# Reviewing a minibinder for Nitrosomonas dihydroneopterin aldolase

The binder covers a patch of Nitrosomonas dihydroneopterin aldolase where a short helix meets loops and strands, with aromatic and aliphatic side chains lying among charged ones.

Target sequence: MDIIFLEAFRIKTLIGIYPWEKKIPQTIELNLEIGLPSKHDYLTDQIEDTLDYAQIVERIRAMLAEQHFSLLETLTENIAQMILTEFQSPWVKVNAAKLDVLDGVRKLGITIERGKRGQPHFS

Starting binder, 63 residues: GKGREKLLDVDVPEHEVPQFERQLKKYIADYRRNPNYRGEYRVEAYPDPARRVVRRILYHYPQ

This is the structural model for those sequences.
Amino acid sequence: MDIIFLEAFRIKTLIGIYPWEKKIPQTIELNLEIGLPSKHDYLTDQIEDTLDYAQIVERIRAMLAEQHFSLLETLTENIAQMILTEFQSPWVKVNAAKLDVLDGVRKLGITIERGKRGQPHFS
Amino acid sequence: GKGREKLLDVDVPEHEVPQFERQLKKYIADYRRNPNYRGEYRVEAYPDPARRVVRRILYHYPQ
């Protein structure tokens, strides 16, 4: 299975359980691995023959502008389900982290994996 | 019409103050990049030991 990836996608959003976190946007860093649906013909060099990752970025920006989450677990689940259903990806891995939130800890986050990754053929 | 604007006024539990301070610094830096927010920034702190919170107020004083 071919995978498209987005690394170090930083976005500001209201995130957290504390009351002040509902007032001050925090920067989160997203790292995404996104499985391509069925076989693609990359030799056509046609945009219609590939997953439009620019639309995924815009959809994430829209989601986080419209909804504010208390938990990183909920934020990552919503991103994963959106990618699986709206972009018909068979599999996604989502890492989301808060930056510089604890002394001595550069990142604090969660990684989730959803869907069915292509299995190696074993006979 | 006053000469100052309150940008933020929140209660912060005492144990969360270090985390809040890191994010407040970033929040002020974002305002400083906006040309409409030239001027001075002042942060006031009002502890309330009975509730174990610190009220934090951010003011902007336009040029």
């Amino acid at each position: 299975m071919d995978i498209i990836f987005l690394e170090a996608f930083r976005i500001k959003t209201l995130i957290g359980i504390y009351p002040w976190e509902k007032k001050i946007p925090q920067t989160i860093e997203l790292n995404l691995e996104i499985g391509l649906p069925s076989k693609h013909d990359y030799l056509t060099d046609q945009i219609e023959d590939t997953l439009d990752y620019a639309q995924i970025v815009e959809r994430i920006r829209a989601m986080l502008a419209e909804q504010h989450f208390s938990l990183l677990e909920t934020l990552t689940e919503n991103i994963a389900q959106m990618i699986l259903t709206e972009f018909q990806s068979p599999w996604v891995k989502v890492n989301a982290a808060k930056l510089d939130v604890l002394d001595g800890v550069r990142k604090l986050g969660i990684t989730i994996e959803r869907g069915k990754r292509g299995q190696p053929h074993f006979s | 019409g006053k000469g100052r604007e309150k940008l933020l006024d929140v209660d912060v539990p005492e144990h969360e103050v270090p985390q809040f301070e890191r994010q407040l610094k970033k929040y002020i830096a974002d305002y400083r990049r906006n040309p409409n927010y030239r001027g001075e920034y002042r942060v006031e702190a009002y502890p309330d030991p009975a509730r174990r919170v610190v009220r934090r107020i951010l003011y902007h004083y336009p040029q």

The binder's first strand and first helix face target Y18, W20, K23, I24 and P25, and the helix also reaches target K12 and the loop around V101. Every structure and binding effect described here is computed, not measured.

## Candidate 1: Q to Y at position 19

For Q to Y at position 19, the predicted binding verdict is favorable. On the binder's helix, glutamine lies against target W20 and V101 and hydrogen-bonds to E21. Tyrosine keeps that packing, adds target Q26 and D100, and moves the hydrogen bond to Q26. Its broader surface seems to outweigh a lost salt bridge between binder K26 and target D100. This becomes the working design.

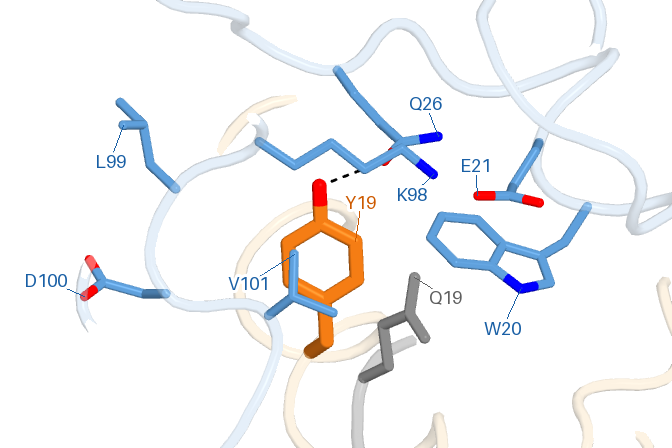
Q to Y at position 19, with the old side chain gray, the new one orange, and target residues including W20, Q26 and V101 blue. Dashes in these pictures mark polar contacts in a single prediction; the discussion ignores those that don't recur across predictions.

## Candidate 2: E to L at position 16, Y to L at position 19

The computed assessment of leucine at both 16 and 19 is affinity-reducing. Both helix residues touch target Y18 and W20, but the hydrogen bonds these positions made are gone, as is the reach to target Q26, D100 and V101. Nonpolar contact alone may be insufficient here.

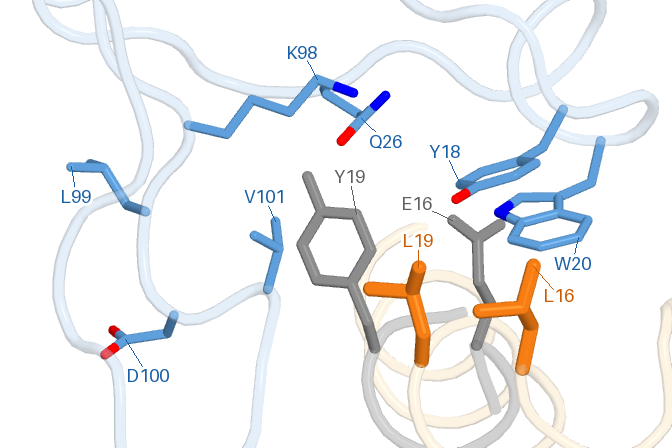
E to L at position 16 and Y to L at position 19, near target Y18, W20 and Q26.

## Candidate 3: Y to F at position 19, L to R at position 24

When you put F19 and R24 into the binder's helix, predicted affinity falls sharply. No reliable bound structure emerges. Losing the hydroxyl at 19 or placing a charge near target I24 could each be responsible.

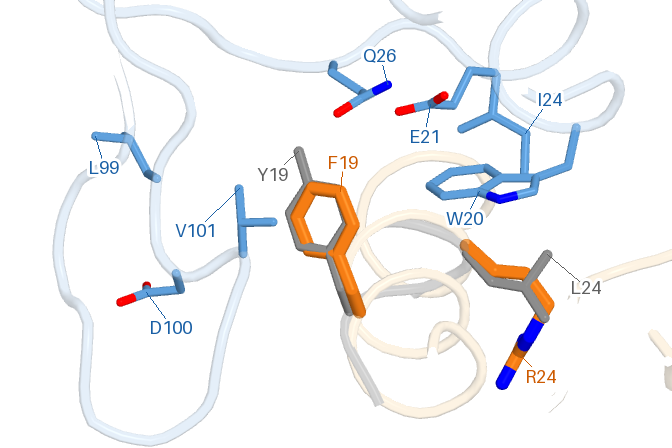
Y to F at position 19 and L to R at position 24, with target W20, I24 and Q26.

## Candidate 4: D to E at position 11, D to L at position 30

With E11 and L30 in the binder, modelled binding worsens. Strand position 11 only grazes target W20 with either acid. On the helix, leucine gives up aspartate's salt bridge to target K12, the likelier cost.

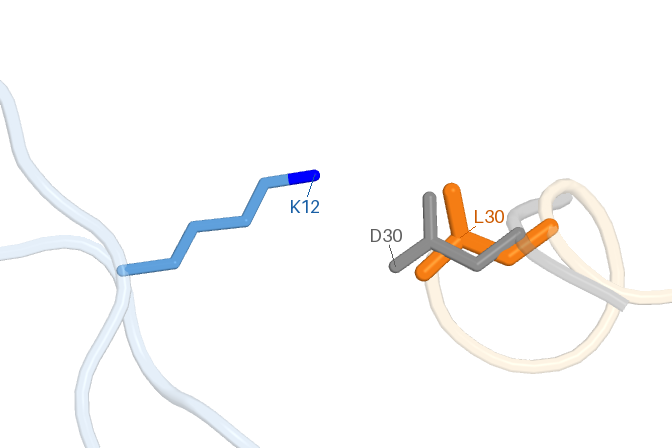
D to L at position 30, beside target K12.

## Candidate 5: L to W at position 8, L to V at position 24

Looking at binder W8 and V24, the predicted verdict is unfavorable. Leucine at strand position 8 rests against target K23 and I24, whereas the bulkier tryptophan meets only I24, suggesting a poorer fit. Binder position 24 stays marginal to the interface, though its replacement may also contribute.

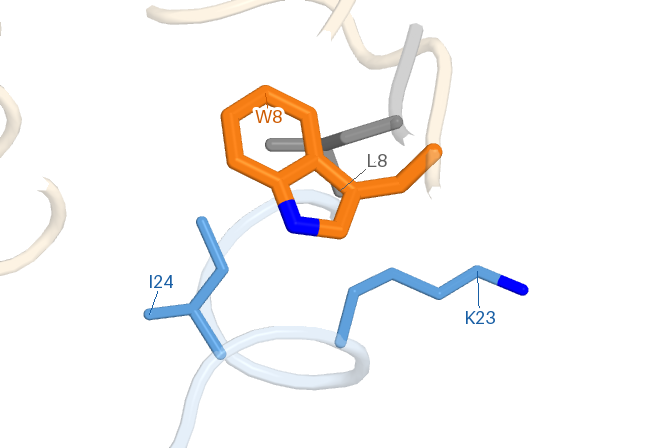
L to W at position 8, with target K23 and I24.

## Candidate 6: E to Y at position 16, Y to R at position 19

The pairing of binder Y16 and R19 is computed to be strongly affinity-reducing. The old residues hydrogen-bond to target W20 and Q26. The new complex is too uncertain to show what takes their place or which replacement matters more.

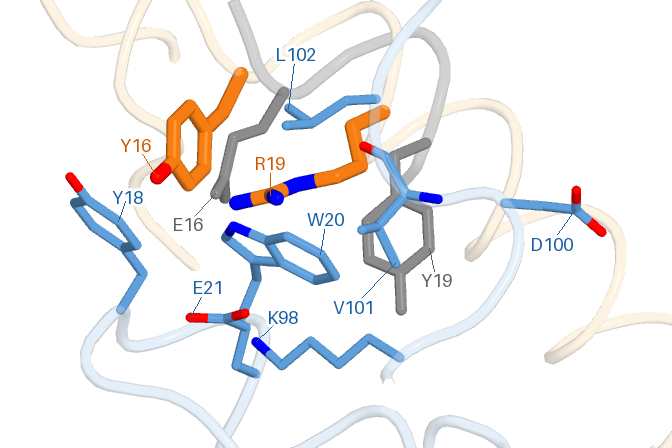
E to Y at position 16 and Y to R at position 19, near target Y18, W20 and E21.

## Candidate 7: Q to T at position 23, L to M at position 24

When T23 and M24 enter the binder's helix, expected affinity falls. Threonine keeps glutamine's contact with target W20 and adds I24 and Q26, while methionine, like leucine, only brushes target I24. However, binder L8 loses target K23, and binder P13 loses target Y18. Those losses, or threonine's weak preference for helices, may outweigh the gains.

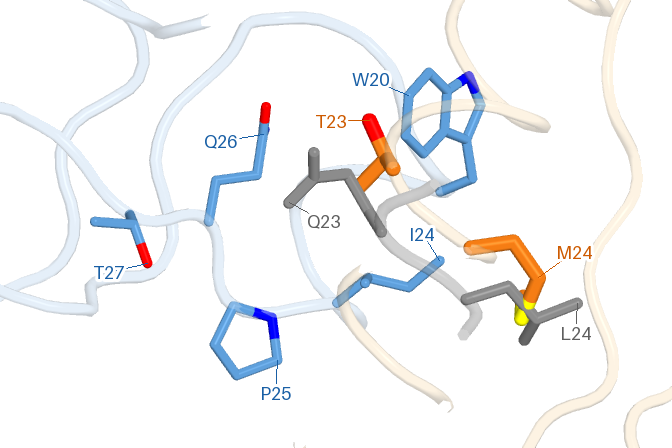
Q to T at position 23 and L to M at position 24, with target W20, I24 and Q26.

## Candidate 8: V to L at position 10, L to I at position 24

With L10 and I24 in the binder, predicted binding holds. Strand position 10 adds target I24 to its contacts with W20 and K23, but binder L8 loses target K23, perhaps an even trade. Binder position 24 remains peripheral. Candidate 1 stays the working design.

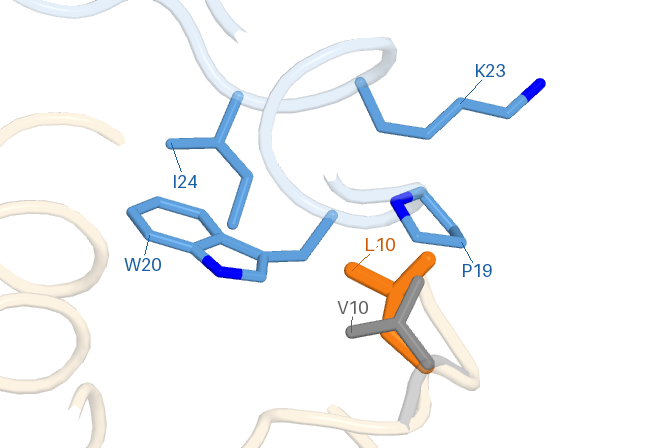
V to L at position 10, among target P19, W20, K23 and I24.

## Candidate 9: Y to G at position 27

For Y to G at position 27, the computed verdict is strongly unfavorable. The ring covers target I24 and P25, while glycine makes no lasting contact. This probably uncovers a nonpolar patch and may also loosen the binder's helix.

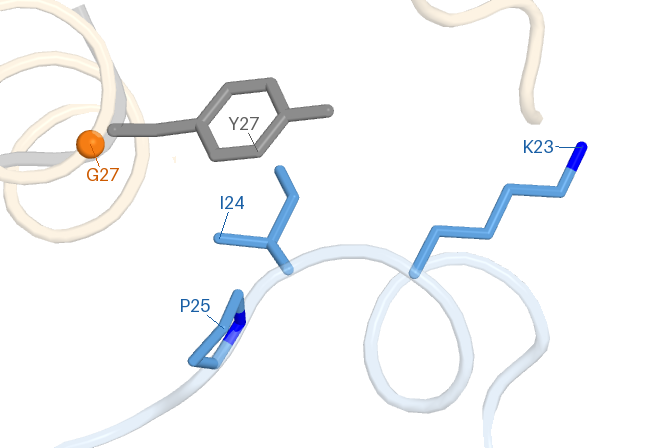
Y to G at position 27, opposite target K23, I24 and P25.

## Candidate 10: L to G at position 8

The prediction for L to G at position 8 is strongly affinity-reducing. The side chain lying against target K23 and I24 disappears, and the binder can no longer be placed reliably. Lost packing and a more flexible strand are both plausible causes.

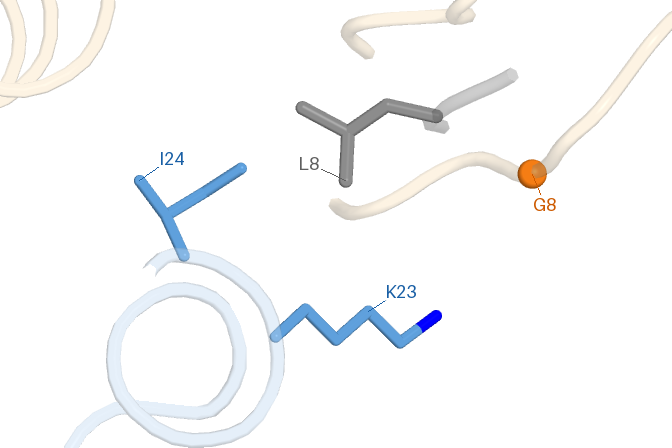
L to G at position 8, beside target K23 and I24.

## Candidate 11: H to Y at position 15, R to Q at position 22

When you put Y15 and Q22 into the binder's helix, modelled affinity falls. Tyrosine hydrogen-bonds to target Y18, which histidine hardly reaches. The shorter glutamine loses arginine's hydrogen bond to the backbone of target D100, apparently the more valuable interaction.

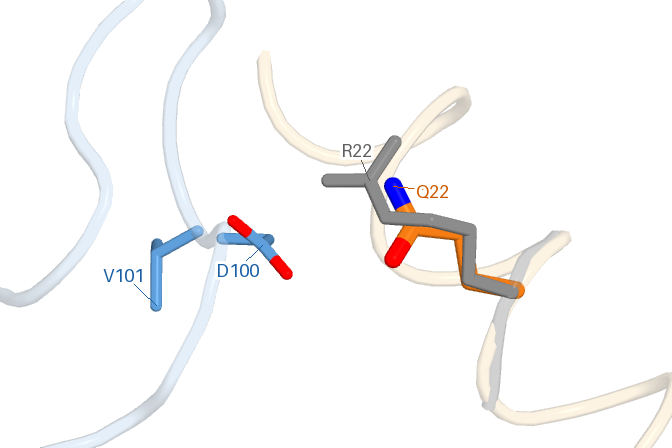
R to Q at position 22, with target D100 and V101.

## Candidate 12: H to R at position 15, Y to R at position 19

With arginine at both 15 and 19, predicted binding holds. Binder R15 gains a hydrogen bond to target Y18. Binder R19 keeps target W20, V101 and the bond to Q26, and forms a salt bridge with E21, but loses D100 and sits near the positive K98. Binder E16 also loses its bond to target W20. Gains and costs seem to cancel, and neither replacement is kept.

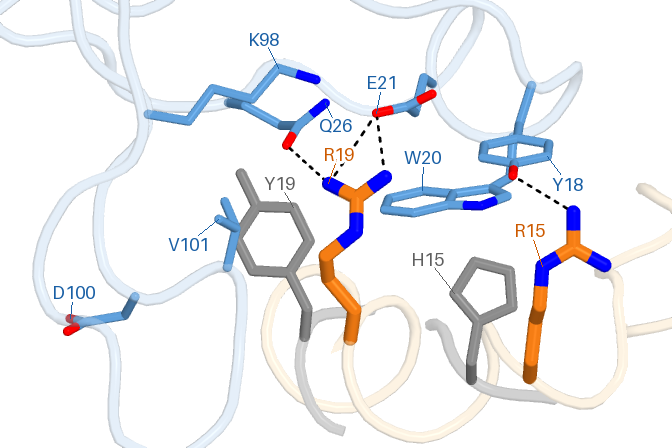
H to R at position 15 and Y to R at position 19, near target Y18, E21 and K98.

## Candidate 13: E to Q at position 16, Y to W at position 27

Looking at binder Q16 and W27, the predicted verdict is favorable. Glutamine preserves the packing against target Y18 and W20 and the hydrogen bond to W20, while removing a negative charge near target E21. Tryptophan covers target I24 but loses P25. Relief of repulsion is a plausible explanation, though neither replacement is tested alone. Both enter the working design.

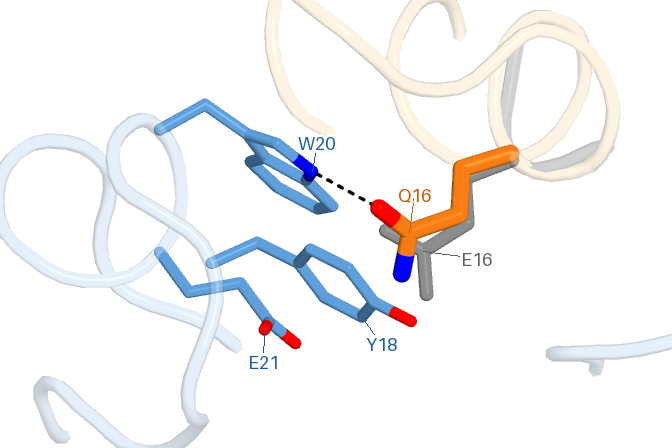
E to Q at position 16, with target Y18, W20 and E21.

## Candidate 14: F to L at position 20

The computed assessment of F to L at position 20 is strongly affinity-reducing. From the helix, phenylalanine spans target W20 and I24, whereas leucine reaches only W20. Although binder W27 gains target P25, the ring's span appears to matter much more.

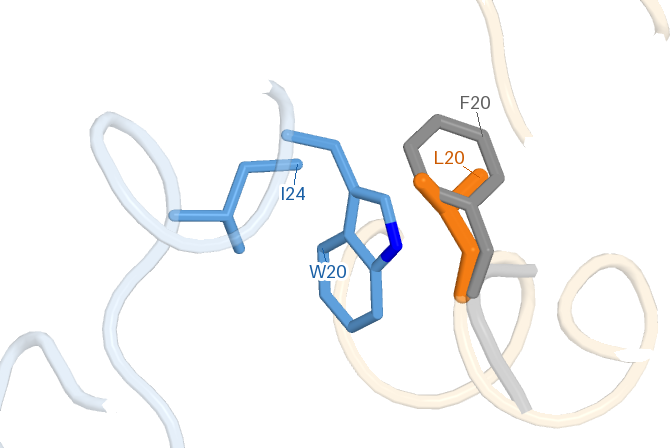
F to L at position 20, against target W20 and I24.

## Candidate 15: L to V at position 8, V to T at position 10

When V8 and T10 enter the binder's strand, expected affinity falls. Both positions lose target K23, and the shorter valine scarcely reaches target I24. Threonine stays against target W20 and hydrogen-bonds to its backbone, seemingly too little to repay the lost packing.

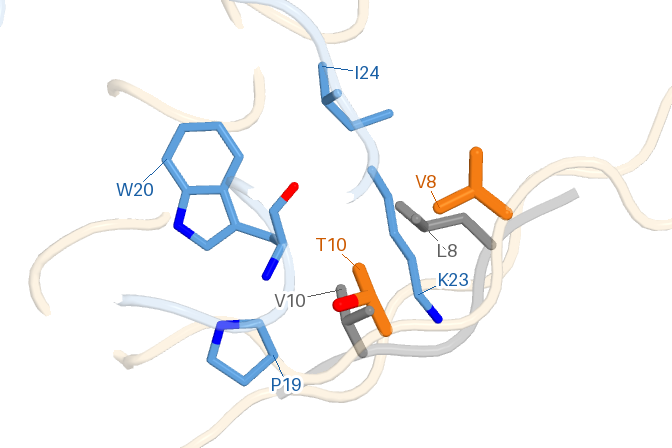
L to V at position 8 and V to T at position 10, near target W20, K23 and I24.

## Candidate 16: Y to W at position 19

With Y to W at position 19, predicted binding worsens greatly. Tryptophan keeps target W20, V101 and the hydrogen bond to Q26, trading packing against Q26 and D100 for Y18 and E21. The contacts do not readily explain so large a drop.

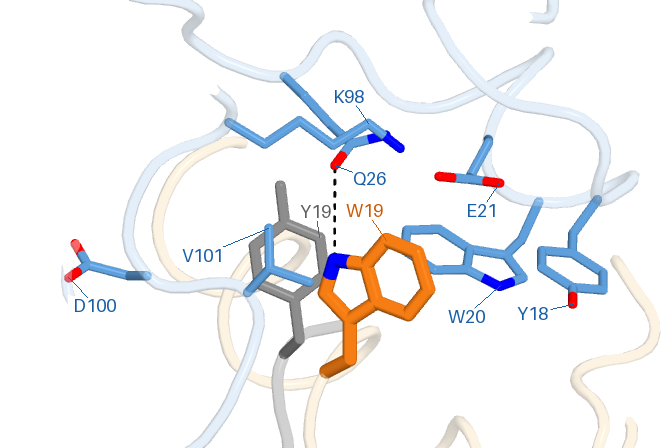
Y to W at position 19, among target Y18, W20, E21, Q26 and V101.

## Candidate 17: V to I at position 10, Y to F at position 31

For binder I10 and F31, the computed verdict is favorable. Isoleucine keeps target W20 and K23 and extends to P19. Binder W27 gains target P25, while binder L8 loses target I24. Helix position 31 has no persistent target contact either way, so fuller packing at 10 is the likelier cause, though an effect within the binder remains possible. Both replacements are kept.

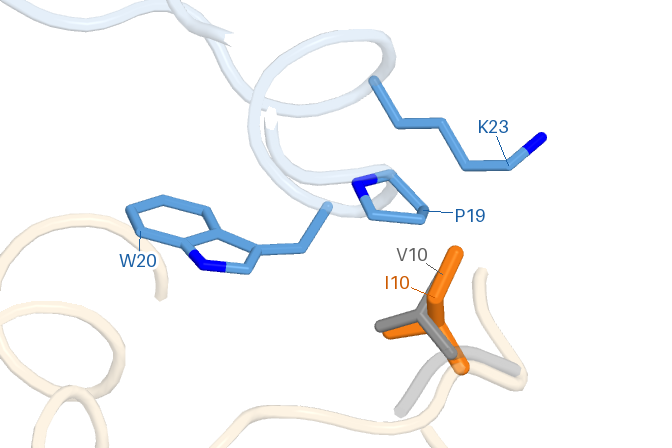
V to I at position 10, with target P19, W20 and K23.

## The resulting design

Candidate 17 is the best overall, carrying I10, Q16, Y19, W27 and F31. It is predicted to bind far better than the starting binder, with a confidently modelled interface.

Final sequence: GKGREKLLDIDVPEHQVPYFERQLKKWIADFRRNPNYRGEYRVEAYPDPARRVVRRILYHYPQ

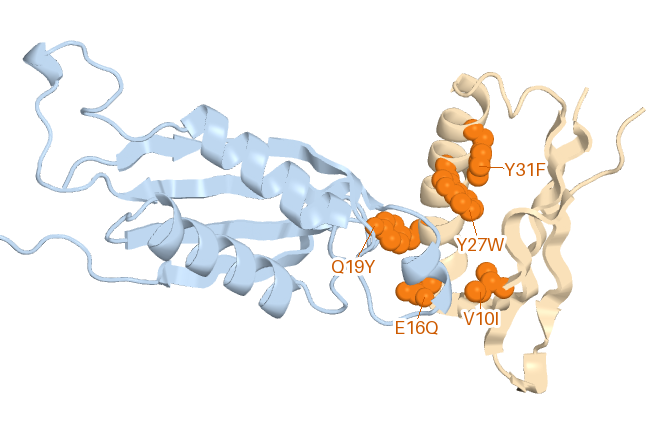
The final complex, with the target pale blue, the binder pale orange and the replaced side chains as orange spheres.

## What this target wants

The predictions favor nonpolar cover from target P19 to P25: leucine at binder position 8, an aliphatic residue such as isoleucine at 10, phenylalanine at 20 and an aromatic ring at 27. Around that core, they favor a neutral hydrogen-bonding residue at 16, tyrosine at 19 linking target W20, Q26 and V101, arginine at 22 for the target D100 backbone, and aspartate at 30 facing target K12. Arginine at 19 is tolerated alongside binder R15, but not alongside Y16.

They argue most directly against glycine at 8 or 27, leucine at 20 and tryptophan at 19. Paired replacements also caution against tryptophan or valine at 8, and against giving up the polar contacts at 22 and 30.